# An antibody Fv against a glutaredoxin family protein

The binder covers a largely helical surface of a glutaredoxin family protein from Actinomycetota, where acidic side chains surround a small hydrophobic patch. All structures and binding effects here are inferred by computation, not observed.

Target, possibly one domain of the protein: MDVVDDVVDTREPEIVMYGADWCGDCLRAKSFLNERDIAFAYVDLVAHPEFMAAVMDRNQGARRIPVIVFPDGSHLTEPSNIDLAAKLDEMADAPGSP

Starting Fv: VH: EVQLQQSGADLVKPGASVKLSCTASGFTFTRYAMHWVKQRPEQGLEWIGRINPSNGNTKYDPKFQGKATITTDTSSNTAYLQLSSLTSEDTAVYYCASHKRPRNRGFPYWGQGTSVTVSS VL: DIQMTQSPASLSASVGETVTITCRASGNIGKELAWYQQKQGKSPQLLVYSASKLADGVPSRFSGSGSGTQYSLKINSLQPEDFGSYYCQHTLTLPYTFGGGTKLEIK

This is the structural model for those sequences.
């Protein structure tokens, strides 16, 4: 059980996706990120309904999924693949980008 | 500087297999995606597939499923394209190309191409 | 799968002229489009990414534009070294298909 006591998450800030497996837009967004081998933490709201508050906080109380939170603290709600590509390009154009 | 050096030309018989190589230098190999592109004589470019060297994950255009197999050897910074059951339709120049992960906004780095000729 | 339709297939122009090559996507790809130049016997070279951004070292006489499903590559003041083939490629979702190409011949 809790034998991973010093597994410090030293990973760079990561993308977090809140979603559910029954949600078609969630599956599409997962597929888009996986096609690019982009790492993200997936929060399954069916298994972890306590995190629905995090979704609603970002959506002015609405239960819209997926919600994808980026390392800069911003989020996208129900993004299209074009929205995702644009956001990833924006982050890549930060300092040090080719 | 990123450089992609491909293996030399191959003349092969129908039904055989061939394995092309693309050796990268000038970057951390596992931070880049490696793509393969086909160009038949006097024809356009066709995307074959790509591999993420950090985990070995591959993706292919459906029309190359079963024809092409992409692998890497991270100890030698080399990507491979294996083509099986060769026919005359496989006669082409094959390019490796690369971009920094995670995003594909186009391929800034290209190998010089490897000519494969399939003849009896 | 998104298909890319490129036109014209071939084009002849004189040095100093301005030419435009177009590419149409079968579905909305936003800004996810790249342009390549390929000279006879050489590898393709990236000219434009994200529809309008010039790759490093590309002369400013090249420019890309467009969004949605319609894209253009413009070459101002055509130079002799600009002859060759040009390809668009979308980069939104797999497979990353190329346009059929445009062969540019300098008169």
């Amino acid at each position: 059980m809790d034998v991973v006591d010093d597994v410090v998450d030293t990973r760079e800030p990561e993308i977090v996706m809140y979603g559910a497996d029954w949600c078609g837009d969630c599956l599409r967004a997962k597929s888009f990120l996986n096609e690019r081998d982009i790492a993200f933490a997936y929060v399954d709201l069916v298994a972890h309904p306590e995190f629905m508050a995090a979704v609603m906080d970002r959506n002015q109380g609405a239960r819209r999924i997926p919600v994808i939170v980026f390392p800069d603290g911003s989020h996208l709600t129900e993004p299209s693949n074009i929205d995702l590509a644009a956001k990833l390009d924006e982050m890549a154009d930060a300092p040090g980008s080719p | 500087e990123v450089q992609l050096q491909q293996s030399g030309a191959d003349l092969v018989k129908p039904g055989a297999s061939v394995k092309l190589s693309c050796t990268a230098s000038g970057f951390t190999f596992t931070r880049y995606a490696m793509h393969w592109v086909k160009q038949r004589p006097e024809q356009g470019l066709e995307w074959i597939g790509r591999i993420n060297p950090s985990n070995g994950n591959t993706k292919y255009d459906p029309k190359f499923q079963g024809k092409a197999t992409i692998t890497t050897d991270t100890s030698s910074n080399t990507a491979y394209l294996q083509l099986s059951s060769l026919t005359s339709e496989d006669t082409a120049v094959y390019y490796c190309a690369s971009h920094k992960r995670p995003r594909n906004r186009g391929f800034p780095y290209w190998g010089q191409g490897t000519s494969v000729t399939v003849s009896s | 799968d998104i298909q890319m339709t490129q036109s014209p297939a071939s084009l002849s122009a004189s040095v100093g002229e301005t030419v435009t090559i177009t590419c149409r996507a079968s579905g909305n790809i936003g800004k996810e489009l790249a342009w390549y130049q390929q000279k006879q016997g050489k590898s393709p070279q990236l000219l434009v990414y994200s529809a309008s951004k010039l790759a490093d070292g590309v002369p400013s006489r090249f420019s890309g534009s467009g969004s949605g499903t319609q894209y253009s590559l413009k070459i101002n003041s055509l130079q002799p070294e600009d002859f060759g083939s040009y390809y668009c490629q979308h980069t939104l979702t797999l497979p990353y298909t190329f346009g059929g190409g445009t062969k540019l011949e300098i008169k």

Numbering is sequential along each chain. Binder residues are labelled VH or VL, and unlabelled residues are the target's. Initially, VH faces Glu35, Asp37, Ile38 and the C-terminal stretch, while VL covers Phe32, Asn81 and Ile82 and also reaches Glu35, Arg36 and Asp93. Each round modifies the template, the best design so far.

## 1. VH N52F and N104L

Following VH N52F and N104L, the Fv is predicted to bind much more weakly. VH Asn52 in CDR-H2 hydrogen-bonds to Asp37, while VH Asn104 in CDR-H3 grazes Arg36. The variant has no reliable pose. Hydrophobic groups may suit these charged neighbours poorly, but neither replacement is tested alone. The template stays.

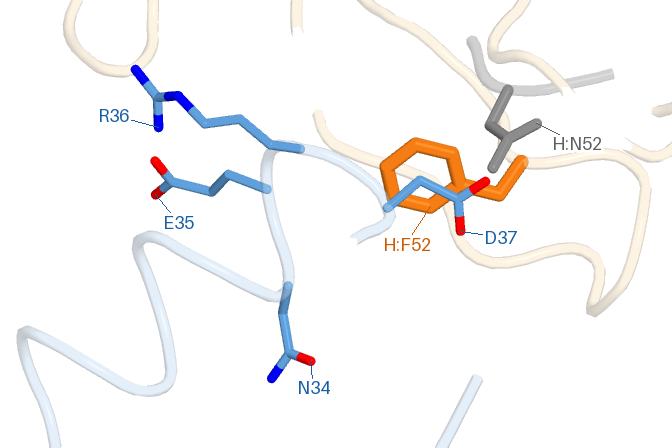
VH N52F near Glu35 and Asp37, with the old side chain gray, the new one orange and target residues blue. Dashes in these pictures mark polar contacts in a single prediction; the text follows the consensus of the predictions, so the two can differ.

## 2. VH R103F and VL G30V

With VH R103F and VL G30V in place, the Fv is expected to underperform the template badly. VH Arg103 in CDR-H3 rests against Ala92, and VL Gly30 in CDR-L1 brushes Ile82. No convincing complex emerges. Valine could restrict a backbone that needs glycine, though the phenylalanine may also contribute. Both are dropped.

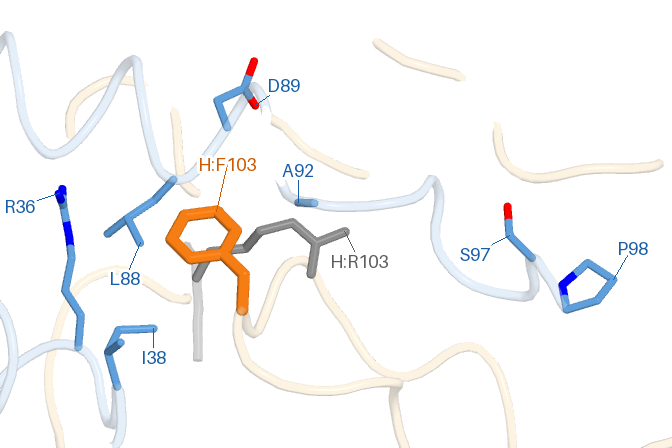
VH R103F among Ile38, Leu88, Ala92 and Pro98.

## 3. VH R101K and R103Y

Against the template, VH R101K with R103Y likely wins on binding. In CDR-H3, VH Lys101 trades a glancing contact with Asp37 for one with Pro98. VH Tyr103 keeps the Ala92 contact and adds Ile38 and Leu88, so its ring plausibly helps by covering hydrophobic surface. VL Thr93 gains packing on Asn81, while VH Arg105 loses it on Asp89. The pair shares the credit and enters the template.

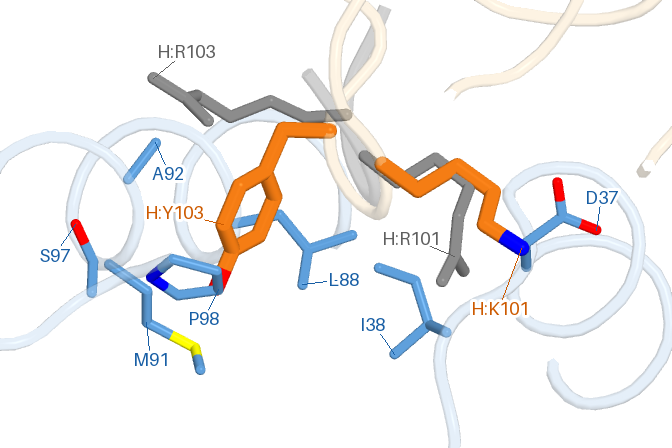
VH R103Y and R101K near Asp37, Ile38, Leu88 and Ala92.

## 4. VL E32S

In the VL E32S variant, predicted recognition of the target roughly equals the template's. VL Glu32 in CDR-L1 pairs with Arg36 and packs against Ala85, but lies near the like-charged Asp89. Serine hardly reaches Arg36 or Ala85, while VL Ser50 and VL Lys53 gain a hydrogen bond and a salt bridge, respectively, to Asp89. Relieved repulsion may offset the lost contacts. The glutamate is retained.

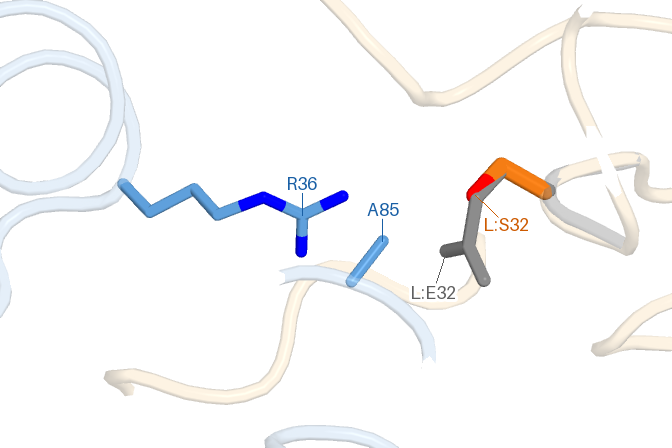
VL E32S beside Arg36 and Ala85.

## 5. VL N28A and I29F

The computed effect of VL N28A and I29F on binding is strongly negative. In CDR-L1, VL Asn28 lies against Ile82, which VL Ile29 only skims. The variant cannot be placed confidently. Alanine offers less contact surface, and phenylalanine may distort the loop, since this position usually points inward. Neither is kept.

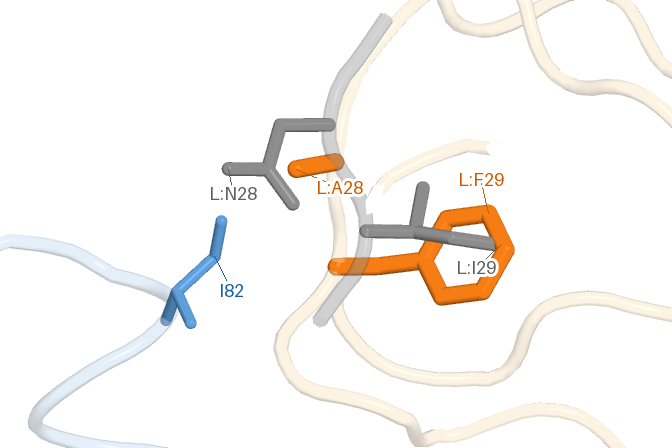
VL N28A and I29F next to Ile82.

## 6. VH R50L and R105G

Following VH R50L and R105G, modelled binding is far weaker. VH Arg50 in CDR-H2 makes a salt bridge with Asp37 and a hydrogen bond to the Glu35 backbone. VH Arg105 in CDR-H3 pairs with Asp93. Neither new residue can supply such bonds to this acidic surface, which may explain why no dependable pose remains. Both arginines stay.

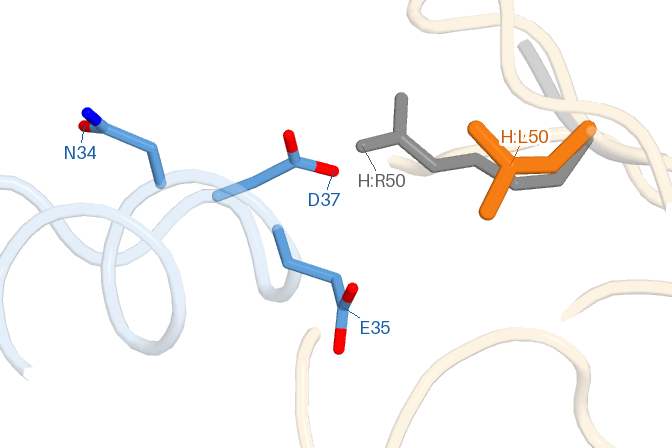
VH R50L facing Asn34, Glu35 and Asp37.

## 7. VL I29V and E32R

With VL I29V and E32R in place, the Fv is predicted to underperform the template. VL Val29 skims Ile82 as isoleucine does. VL Arg32 forms a salt bridge with Asp89 and a hydrogen bond to the Ala85 backbone, but gives up the pairing with Arg36, and VL Leu92 loses Phe32. A positive charge near Arg36 or a looser loop core might outweigh the new bonds. The template is unchanged.

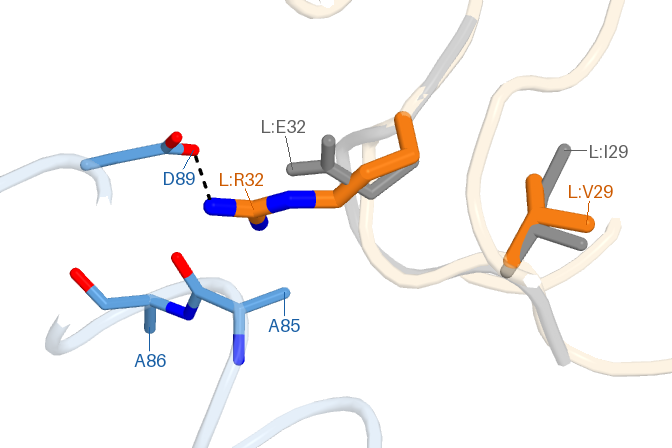
VL E32R and I29V near Ala85, Ala86 and Asp89.

## 8. VL I29L and L94A

Against the template, VL I29L with L94A likely loses heavily on binding. VL Ile29 has little target contact, but VL Leu94 in CDR-L3 packs against Glu35 and hydrogen-bonds to it through its backbone. The variant yields no trustworthy pose. Alanine could keep that bond but offers less packing, and leucine may reshape CDR-L1. Both are discarded.

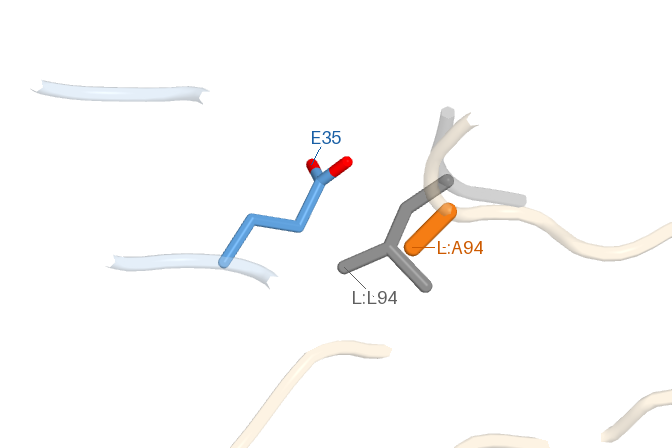
VL L94A beside Glu35.

## 9. VL K53T and L92F

In the VL K53T and L92F variant, computed recognition is much poorer than in the template. VL Lys53 in CDR-L2 pairs with Asp93, and VL Leu92 in CDR-L3 sits against Phe32, Asn81 and Ile82. The new binding geometry is uncertain. Losing the charge, crowding the patch, or both could be responsible. Neither carries forward.

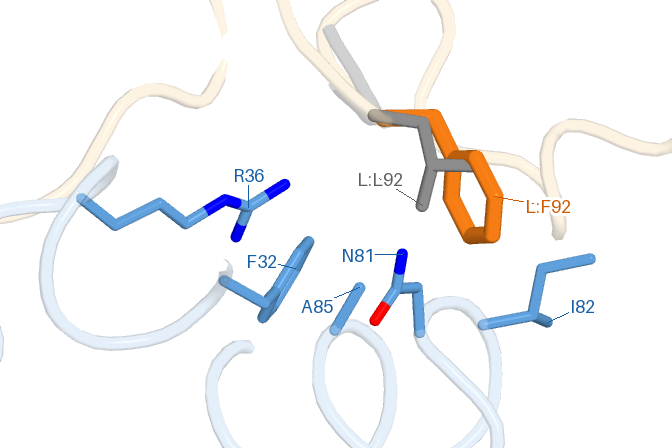
VL L92F among Phe32, Arg36, Asn81 and Ile82.

## 10. VH P102L

The predicted effect of VH P102L on binding is positive. Proline and leucine both pack against Ile38. Next door, VH Tyr103 leaves Ile38 and Leu88 and gains a hydrogen bond to the Pro98 backbone, while VL Leu92 loses Phe32. Removing proline may free CDR-H3 to fit the C-terminal tail while keeping a hydrophobic group on Ile38. This single replacement joins the template.

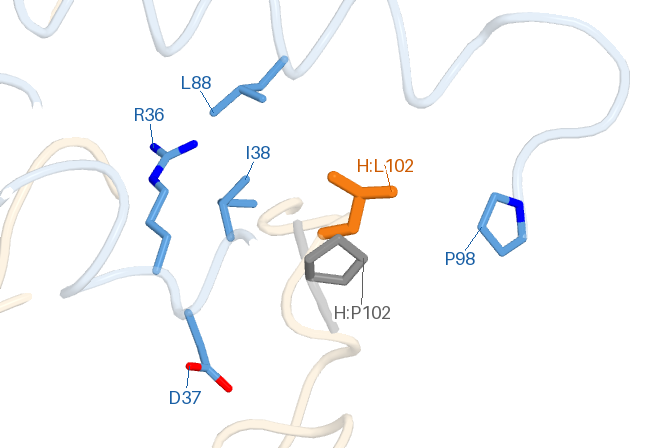
VH P102L near Ile38, Leu88 and Pro98.

## 11. VH Y103S and VL L92F

Following VH Y103S and VL L92F, the Fv is expected to bind far more weakly. VH Ser103 only grazes Ala92, losing tyrosine's packing and its bond to Pro98, although VH Lys100 now bonds to that backbone. VL Phe92 adds contacts with Phe32 and Ala85 but loses the backbone hydrogen bond to Arg36. VH Lys101 also loses packing on Asp37, and VL Thr93 on Phe32. Serine may be too short, or the ring may displace CDR-L3. The template stands.

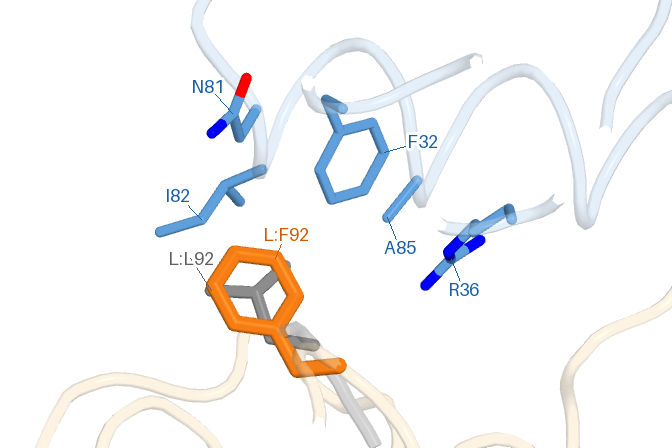
VL L92F against Phe32, Asn81, Ile82 and Ala85.

## 12. VH R105N

With VH R105N in place, the Fv falls far below the template in predicted binding. VH Arg105 makes a salt bridge with Asp93 and a hydrogen bond to the Ala92 backbone. With asparagine, no credible pose is found. This isolated change suggests that the site needs length and positive charge, consistent with round 6. Arginine remains.

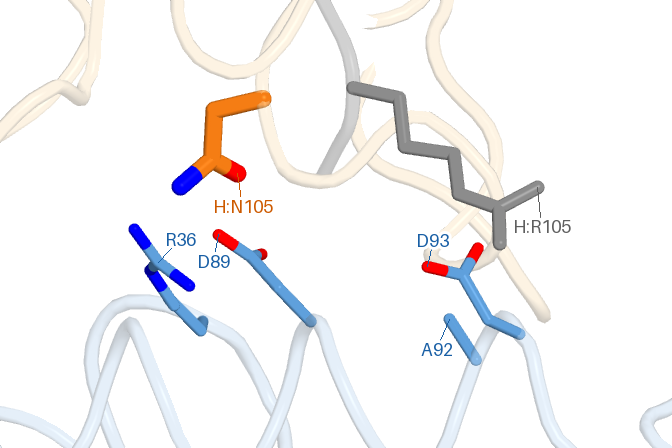
VH R105N near Asp89, Ala92 and Asp93.

## 13. VH R31F and Y103R

Against the template, VH R31F with Y103R likely wins on binding. VH position 31 in CDR-H1 has no steady target contact before or after. The restored VH Arg103 gives up tyrosine's packing, keeps the bond to the Pro98 backbone and adds one to Ser97, while VH Arg105 regains packing on Asp89. A long hydrogen-bond donor may suit the loop now that it carries VH Leu102, but an indirect contribution from VH Phe31 remains possible. Both enter the template.

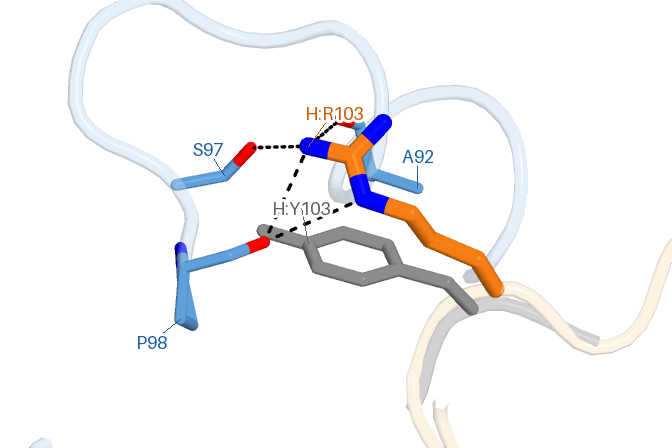
VH Y103R beside Ala92, Ser97 and Pro98.

## 14. VH K101T and R103K

In the VH K101T and R103K variant, modelled recognition is about equal to the template's. VH Thr101 still packs against Asp37 but lacks the salt bridge lysine makes in this template. VH Lys103 loses the bonds to Ser97 and Pro98, while VH Lys100 gains packing on Pro98. The tie suggests that these polar bonds are dispensable or compensated. The template is retained.

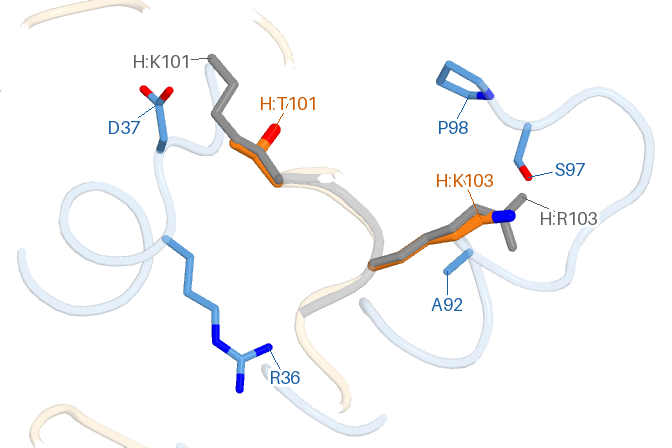
VH K101T and R103K near Asp37, Ser97 and Pro98.

## 15. VH T28I

The computed effect of VH T28I on binding is negative. Neither threonine nor isoleucine at this CDR-H1 position touches the target consistently, so contacts do not explain the loss. Threonine stays.

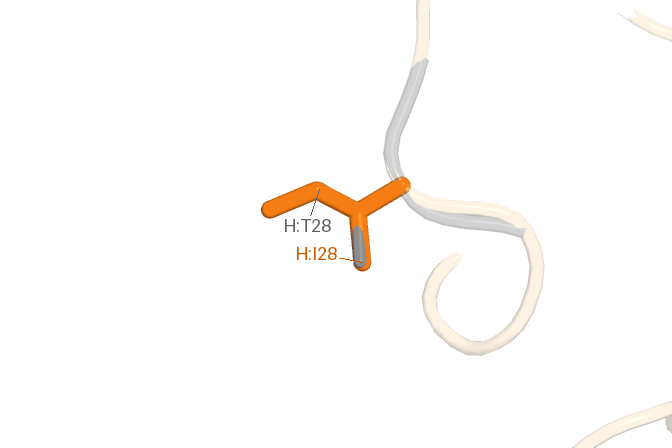
VH T28I, with no target residue close enough to draw.

## 16. VL K31R

Following VL K31R, the Fv is predicted to bind about as strongly as before. This CDR-L1 replacement preserves the charge, and neither side chain makes a lasting target contact. Lysine is kept.

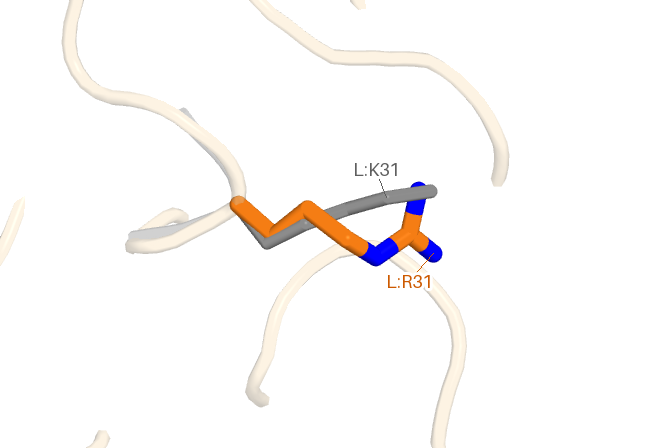
VL K31R, with no target residue within drawing range.

## The resulting design

The best design comes from round 13 and differs from the start by VH R31F, R101K and P102L. Its predicted binding is far better than the start's, with a confidently modelled interface.

Final Fv: VH: EVQLQQSGADLVKPGASVKLSCTASGFTFTFYAMHWVKQRPEQGLEWIGRINPSNGNTKYDPKFQGKATITTDTSSNTAYLQLSSLTSEDTAVYYCASHKKLRNRGFPYWGQGTSVTVSS VL: DIQMTQSPASLSASVGETVTITCRASGNIGKELAWYQQKQGKSPQLLVYSASKLADGVPSRFSGSGSGTQYSLKINSLQPEDFGSYYCQHTLTLPYTFGGGTKLEIK

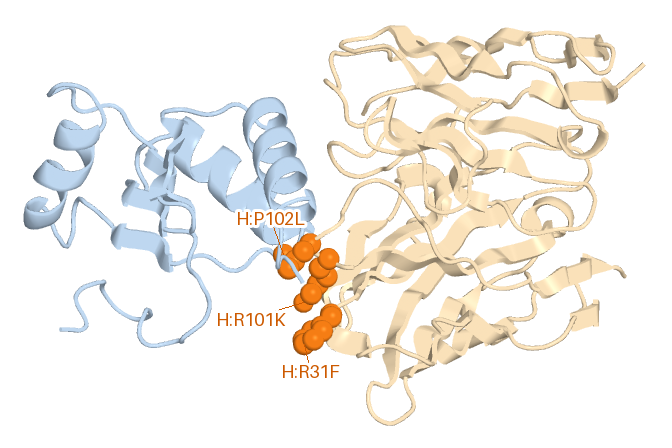
The final complex, with the target pale blue, the binder pale orange and side chains that differ from the start as orange spheres.

## What this target wants

The predictions favor positive charge facing Asp93, most clearly arginine at VH 105, accompanied by VL Lys53. They also favor polar partners for the Glu35 to Asp37 segment. In the final model, VH Arg50 bonds to the Glu35 backbone, and VH Asn52, Ser54 and Lys101 surround Asp37.

In CDR-H3, leucine is preferred to proline at VH 102, where it finally rests on Pro98. Long side chains such as arginine, tyrosine or lysine are accommodated at VH 103. CDR-L3 supplies backbone hydrogen bonds to Glu35 and Arg36, with medium-sized aliphatic residues at VL 92 and 94 packing on the Phe32/Ile82 patch and Glu35, respectively. VL 32 tolerates glutamate or serine.

The clearest change to avoid is a short, neutral residue at VH 105, and isoleucine at VH 28 is also disfavored. Evidence from paired replacements alone argues for caution with hydrophobic groups at VH 50 and 52, phenylalanine at VL 92, arginine at VL 32 and changes to VL 28 to 30.